Antibody Fv replacements against Immunity protein 8

The target was Immunity protein 8 of a polymorphic toxin system from Commensalibacter communis.

Target sequence: MFITGHNFTIEIYKNLLLSEQDDIEFYLHYKGKVYFGWAFTIKAIYSIMEKDKHTGESANGNFFWATDMIIVREMNEKILLETINHIINKEPELIDHMFSIIK

Starting Fv, numbered sequentially along each chain: VH: EVQLVQSGAEVKKPGASVKVSCKASGFNIRIPYIHWVRQRPGQGLEWIGWIRAVYDKRMFDPKFQGKARITVDASISTAYLELSRLRSDDTAVYYCSRNHLDYWGQGTLVTVSS VL: AVVMTQTPLSLPVTLGQPASISCKSSQSLLNSNGNTLLNWFQQRPGQSPKRLIYLVSNRDSGVPDRFSGSGSGTDFTLKISRVEAEDLGVYYCWQDLQEPLTFGQGTKLEIK

Folding the sequences together gives this model.
Amino acid sequence: MFITGHNFTIEIYKNLLLSEQDDIEFYLHYKGKVYFGWAFTIKAIYSIMEKDKHTGESANGNFFWATDMIIVREMNEKILLETINHIINKEPELIDHMFSIIK
Amino acid sequence: EVQLVQSGAEVKKPGASVKVSCKASGFNIRIPYIHWVRQRPGQGLEWIGWIRAVYDKRMFDPKFQGKARITVDASISTAYLELSRLRSDDTAVYYCSRNHLDYWGQGTLVTVSS
Amino acid sequence: AVVMTQTPLSLPVTLGQPASISCKSSQSLLNSNGNTLLNWFQQRPGQSPKRLIYLVSNRDSGVPDRFSGSGSGTDFTLKISRVEAEDLGVYYCWQDLQEPLTFGQGTKLEIK
């Protein structure tokens, strides 16, 4: 699945119904580089931390962490596109800090 | 940088168990799929199973159900494959990999012989 | 389980010449959202496998342009436009559509 912005492309490996996903890995194609990213919903992170509270993981659910992460209110194509477009056009210096270059 | 570093070679007798480790660096090992794949001498690749520790979910090829266990210890960023009731045809190199097999460990040779 | 069949199993080549490897699946690898979950891996002698191509035709980063993938449905092809010595080894296709996740038997690329 490809979500095309003005000067970037978001590639999703398994092209599942995004609205049914709690988290999605993606490849960001931008300025001839490919970056790895991970989008999580607030709901997904909350559910993970609640489960960790019961299992004792992550200091009894007191924290969650991930590299290459963005957090979105809802998992859909529009929000993913708007989020990446905002970062690239308003805060482009963050790309190299937020996402790992695979290439 | 993303790395997967596996434990050293093992020699086991038939009927024993083995536990192979895969230490991850550069990412949170709980988040992605972590796969185990084996390669018997002179043969191709066989998928064993995956774990997604963040959701406490696992899946195995039916051939390995009840023989293989896959676990993650997030405190030391390490995944494990445990194989029980080893037979000589379990002699193989065992690889860990992540997500859609985009990164691979160096492999661990497990030799099962009497 | 989805059966992945590669041909040929052994492919003798002359350096500088093209090579082509076929992979056929026992069922369509197209998912309900339009992705075809077929990947290609290279294993050089004595090394771990390395992903070359994901989702039929996308080269992984650092993979030379001489590698290309194509196909749809059940029929897939990996091509090397001009074989170099570093390309020798075994090539595998792999499907990620449904568990158990399955590899082809491998195609050994070797010097004539």

All structures and effects on binding described here were computed, not measured.

The first design combined light-chain N to W at position 35 and Y to D at position 54. N35 had hydrogen-bonded to the target backbone at M1, I12 and Y13, and Y54 had contacted target E11 and Y27. The pair was predicted to diminish binding. W35 lay against target M1 and K14, and D54 against Y13, which probably did not repay the lost hydrogen bonds.

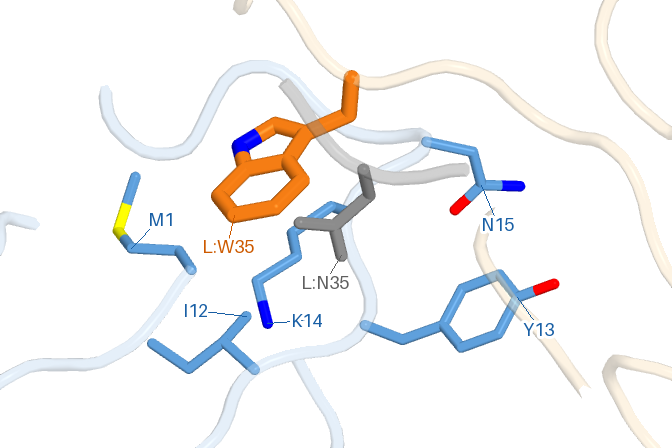
Light-chain N to W at position 35, old side chain gray and new orange, with target M1 and I12 through N15 in blue. Dashes in these pictures mark polar contacts in a single prediction; a bond that most other predictions lack is treated as absent in the text.

Again from the starting Fv, light-chain N to D at position 33 and L to P at position 37 replaced residues touching target N15, L16 and K14. Predicted binding was about unchanged. D33 formed a backbone hydrogen bond with target M1 and P37 met Y13, perhaps offsetting the loss of a salt bridge to K14.

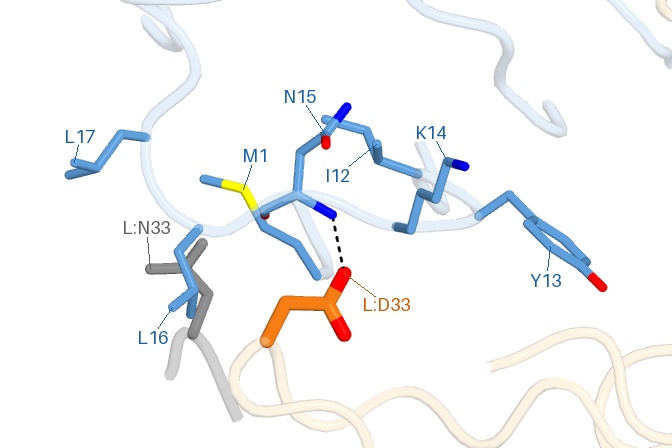
Light-chain N to D at position 33, near target M1, N15 and L16.

Next came heavy-chain I to L at position 31 and Y to R at position 55. I31 had nestled against target W38, F40 and F64, while Y55 had touched I48 and hydrogen-bonded to D23. This was a far poorer predicted binder. L31 kept the aromatic contacts, and R55 formed a salt bridge with D23 but left I48, suggesting that charge could not substitute for the ring's packing, although leucine may also have hurt.

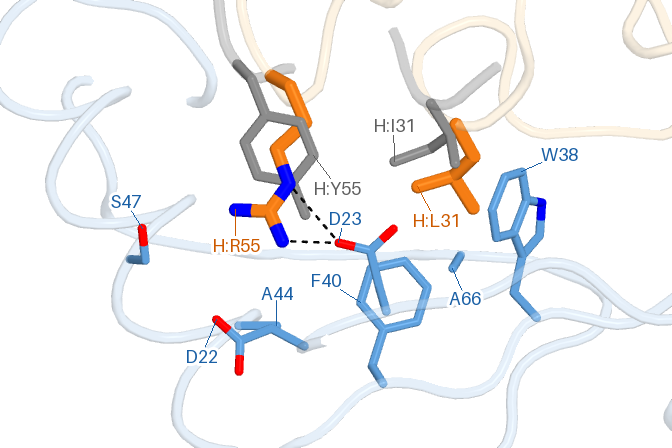
Heavy-chain I to L at position 31 and Y to R at position 55, near target D23, W38 and F40.

Heavy-chain N to R at position 28 was paired with light-chain D to N at position 96. N28 had hydrogen-bonded to the backbone of target W65, and D96 had engaged Y13 and formed the salt bridge to K14. The design came out far behind in the prediction. It could not be placed reliably on the target, leaving the cause uncertain.

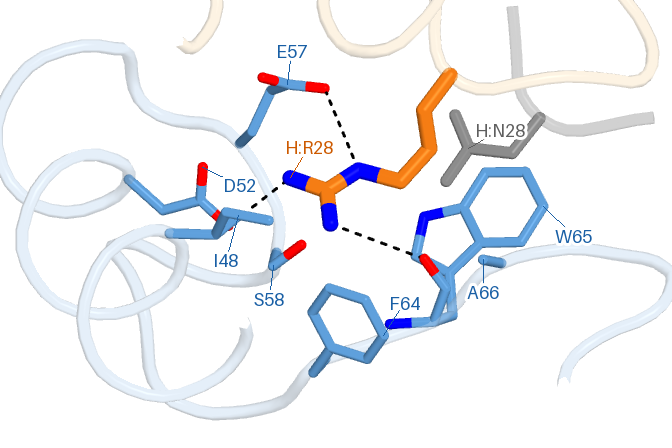
Heavy-chain N to R at position 28, near target F64, W65 and A66.

Heavy-chain R to A at position 98 and Y to F at position 103 altered CDR-H3 residues without persistent target contacts. By the model, binding became less likely. Neither new residue engaged the target, but light-chain bonds to target K14 and N15 disappeared, so the effect may have been indirect.

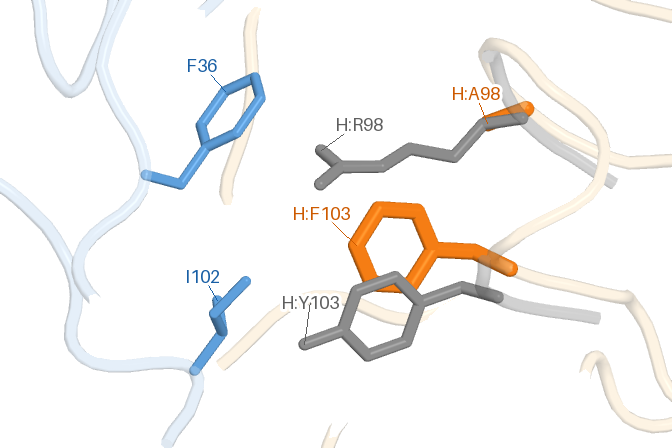
Heavy-chain R to A at position 98 and Y to F at position 103, with target F36 and I102.

Heavy-chain I to M at position 31, facing the target's aromatic patch, came with R to F at position 98, previously unengaged. Predicted binding diminished sharply. M31 retained the patch and F98 reached target F36, but the Fv shifted and lost light-chain contacts with target K14 and N15, a plausible cause.

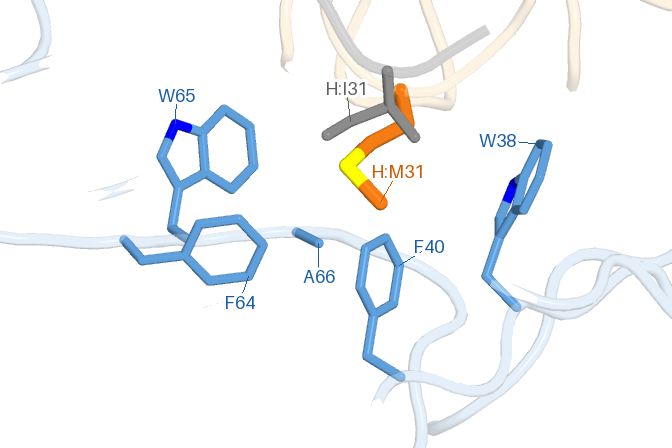
Heavy-chain I to M at position 31, near target W38, F40 and F64.

Heavy-chain R to N at position 30 accompanied light-chain N to Y at position 58. R30 had formed salt bridges with target D52 and E57, and N58 a hydrogen bond with E11. The result was much less likely to bind, by the model. No dependable arrangement emerged, though neutral asparagine could not have preserved those salt bridges.

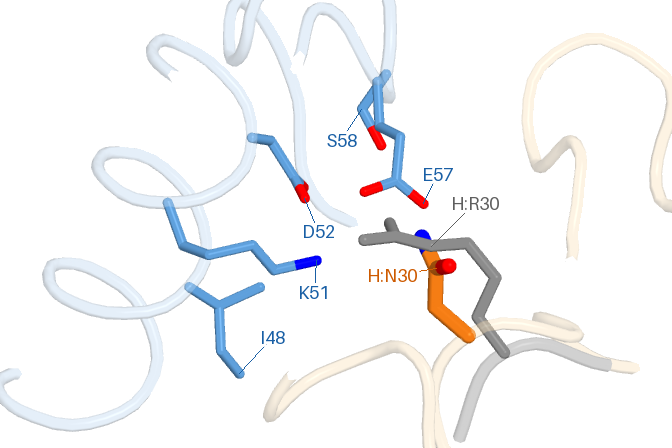
Heavy-chain R to N at position 30, near target D52, E57 and S58.

Another design made heavy-chain Y to F at position 55, beside target D23 and I48, and light-chain L to R at position 55, against target Y13. It fell far behind in the prediction. The phenylalanine kept its packing but lacked the hydroxyl to bond with D23. The arginine gained a salt bridge to target E11 while light-chain D96 lost its own to K14, and the losses apparently weighed more.

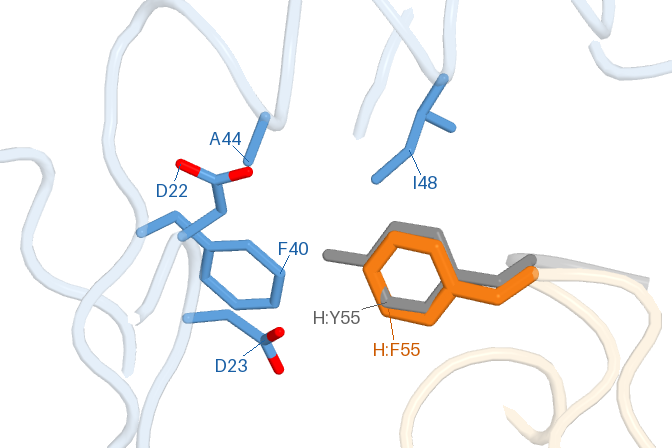
Heavy-chain Y to F at position 55, near target D23 and I48.

Heavy-chain R to G at position 52 was tried with light-chain N to T at position 39. R52 had paired with the charge of target D23, and N39 had hydrogen-bonded to Y13. Binding was predicted to diminish greatly. The modelled complex was too uncertain to interpret, but both shorter residues may have fallen short of their partners.

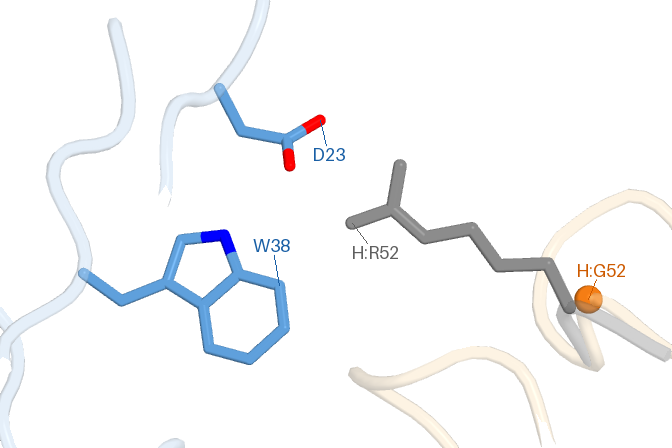
Heavy-chain R to G at position 52, overlaid on the earlier pose, with target D23 and W38.

Heavy-chain R to V at position 30, opposite target D52 and E57, was combined with light-chain L to M at position 55, on target Y13. This was a much poorer predicted binder, with no trustworthy placement. As with asparagine at position 30, the missing positive charge was a reasonable suspect.

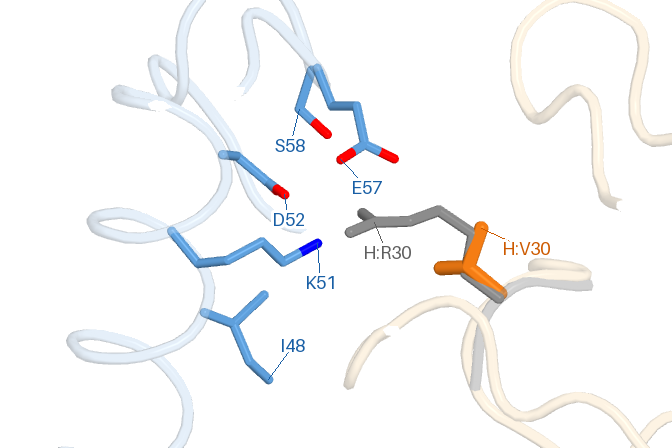
Heavy-chain R to V at position 30, near target K51, D52 and E57.

Heavy-chain G to E at position 26 and light-chain Y to S at position 54 followed. G26 had only grazed target T67, whereas Y54 had hydrogen-bonded to E11 and rested on Y27. The design came out behind in the prediction, leaving the starting Fv as the current lead. E26 stayed peripheral and S54 merely brushed target Y13, so serine was probably too small.

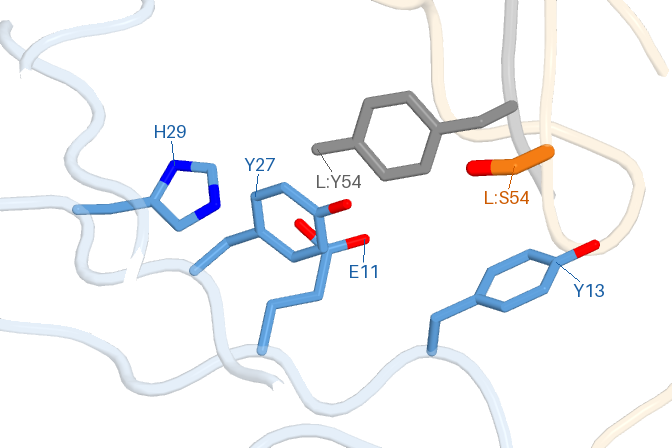
Light-chain Y to S at position 54, near target E11, Y13 and Y27.

Heavy-chain F to Y at position 27 came with light-chain N to S at position 35. F27 had skimmed target W65 and T67, and N35 had bonded to the backbone of M1, I12 and Y13. The pair was predicted to boost binding and became the current lead. Heavy-chain Y27 remained marginal, while S35 touched target K14 and hydrogen-bonded to the backbone of N15. A small polar residue may suit this loop better than bulky tryptophan, though neither replacement was tested alone.

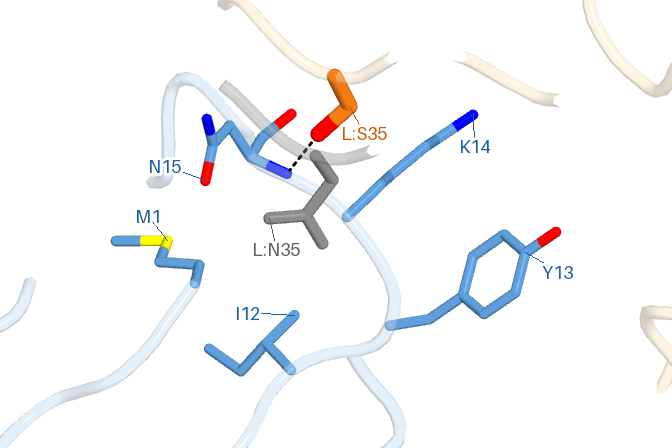
Light-chain N to S at position 35, near target Y13, K14 and N15.

On that background came heavy-chain N to I at position 99 and light-chain Y to Q at position 54. The old residues had hydrogen-bonded to target E25 and E11, respectively. The prediction was roughly level with the current lead, which was kept. I99 met target F36 and W38, and Q54 hydrogen-bonded to target Y27, seemingly an even trade.

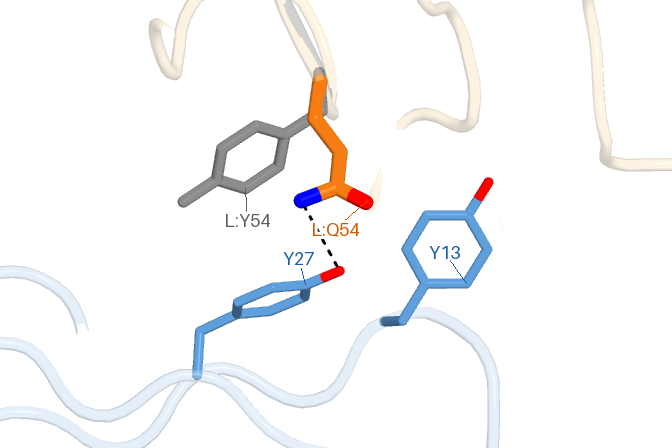
Light-chain Y to Q at position 54, with the old binder overlaid on the new pose, near target Y13 and Y27.

Heavy-chain N to D at position 28 and I to L at position 31 changed residues contacting target W65, W38, F40 and A66. This was a poorer predicted binder than the current lead. D28 lost the hydrogen bond to W65, L31 lost A66, and heavy-chain R30 lost its salt bridges. The added negative charge may have diverted that arginine, although leucine had also appeared in an earlier setback.

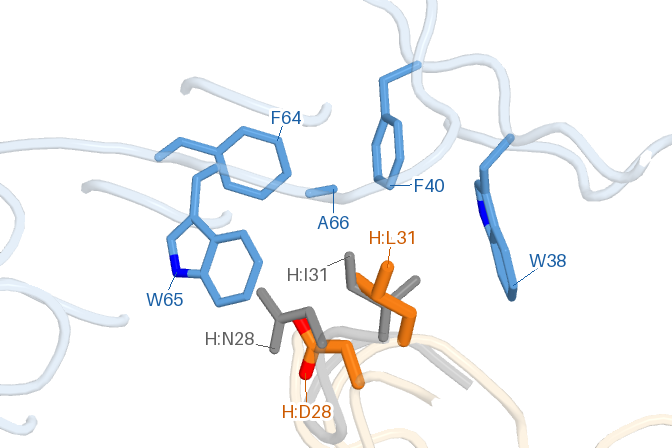
Heavy-chain N to D at position 28 and I to L at position 31, near target W38, W65 and A66.

Heavy-chain D to A at position 102 was joined by Y to W at position 103. D102 had sat near the likewise negative target E25, and Y103 had made no lasting contact. The design came out ahead in the prediction and became the current lead. A102 had no stable partner, W103 reached target F36, and heavy-chain N99 now packed against E25. Relieved repulsion and added aromatic packing could both have contributed.

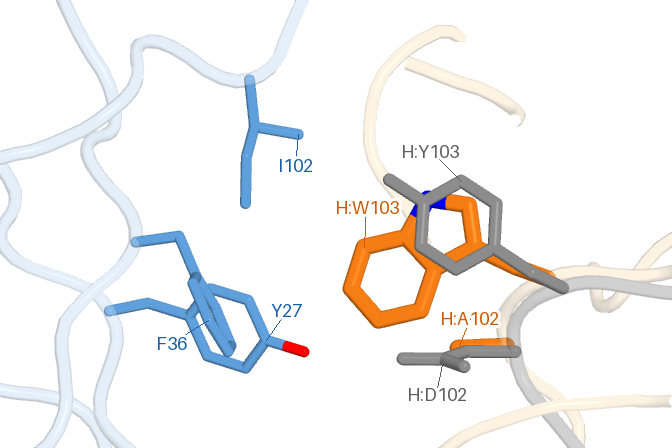
Heavy-chain D to A at position 102 and Y to W at position 103, with target Y27, F36 and I102.

That design was the best overall, carrying heavy-chain Y27, A102 and W103 and light-chain S35. It was a better predicted binder than the start, with moderate confidence in its modelled interface.

Final sequence: VH: EVQLVQSGAEVKKPGASVKVSCKASGYNIRIPYIHWVRQRPGQGLEWIGWIRAVYDKRMFDPKFQGKARITVDASISTAYLELSRLRSDDTAVYYCSRNHLAWWGQGTLVTVSS VL: AVVMTQTPLSLPVTLGQPASISCKSSQSLLNSNGSTLLNWFQQRPGQSPKRLIYLVSNRDSGVPDRFSGSGSGTDFTLKISRVEAEDLGVYYCWQDLQEPLTFGQGTKLEIK

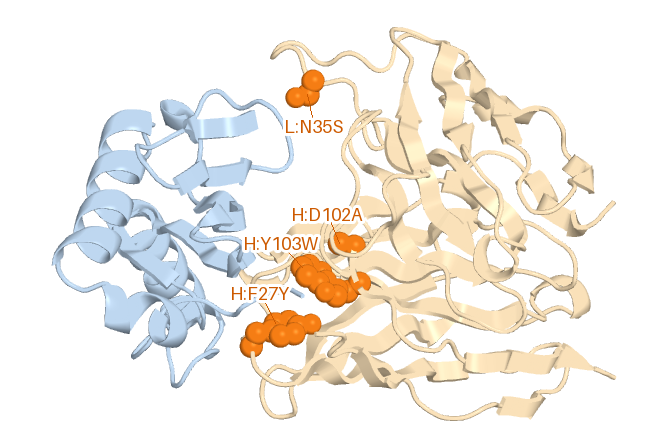
The final complex, target pale blue and binder pale orange, with replaced side chains as orange spheres.

Although paired replacements left individual credit uncertain, the predictions favored heavy-chain arginines at 30 and 52 facing target D52, E57 and D23, a neutral hydrogen-bonding N28, I31 on the aromatic patch, and Y55 with both ring and hydroxyl. They also favored a small neutral heavy-chain residue at 102 alongside a large aromatic at 103. Around target E11 through N15, they preferred a small polar light-chain residue at 35, with N39, L55 and D96 retained and tyrosine or possibly glutamine at 54. They disfavored designs with bulk at light-chain 35, short side chains at light-chain 54, a charge at heavy-chain 28, or loss of heavy-chain R30, R52 or even the unengaged R98.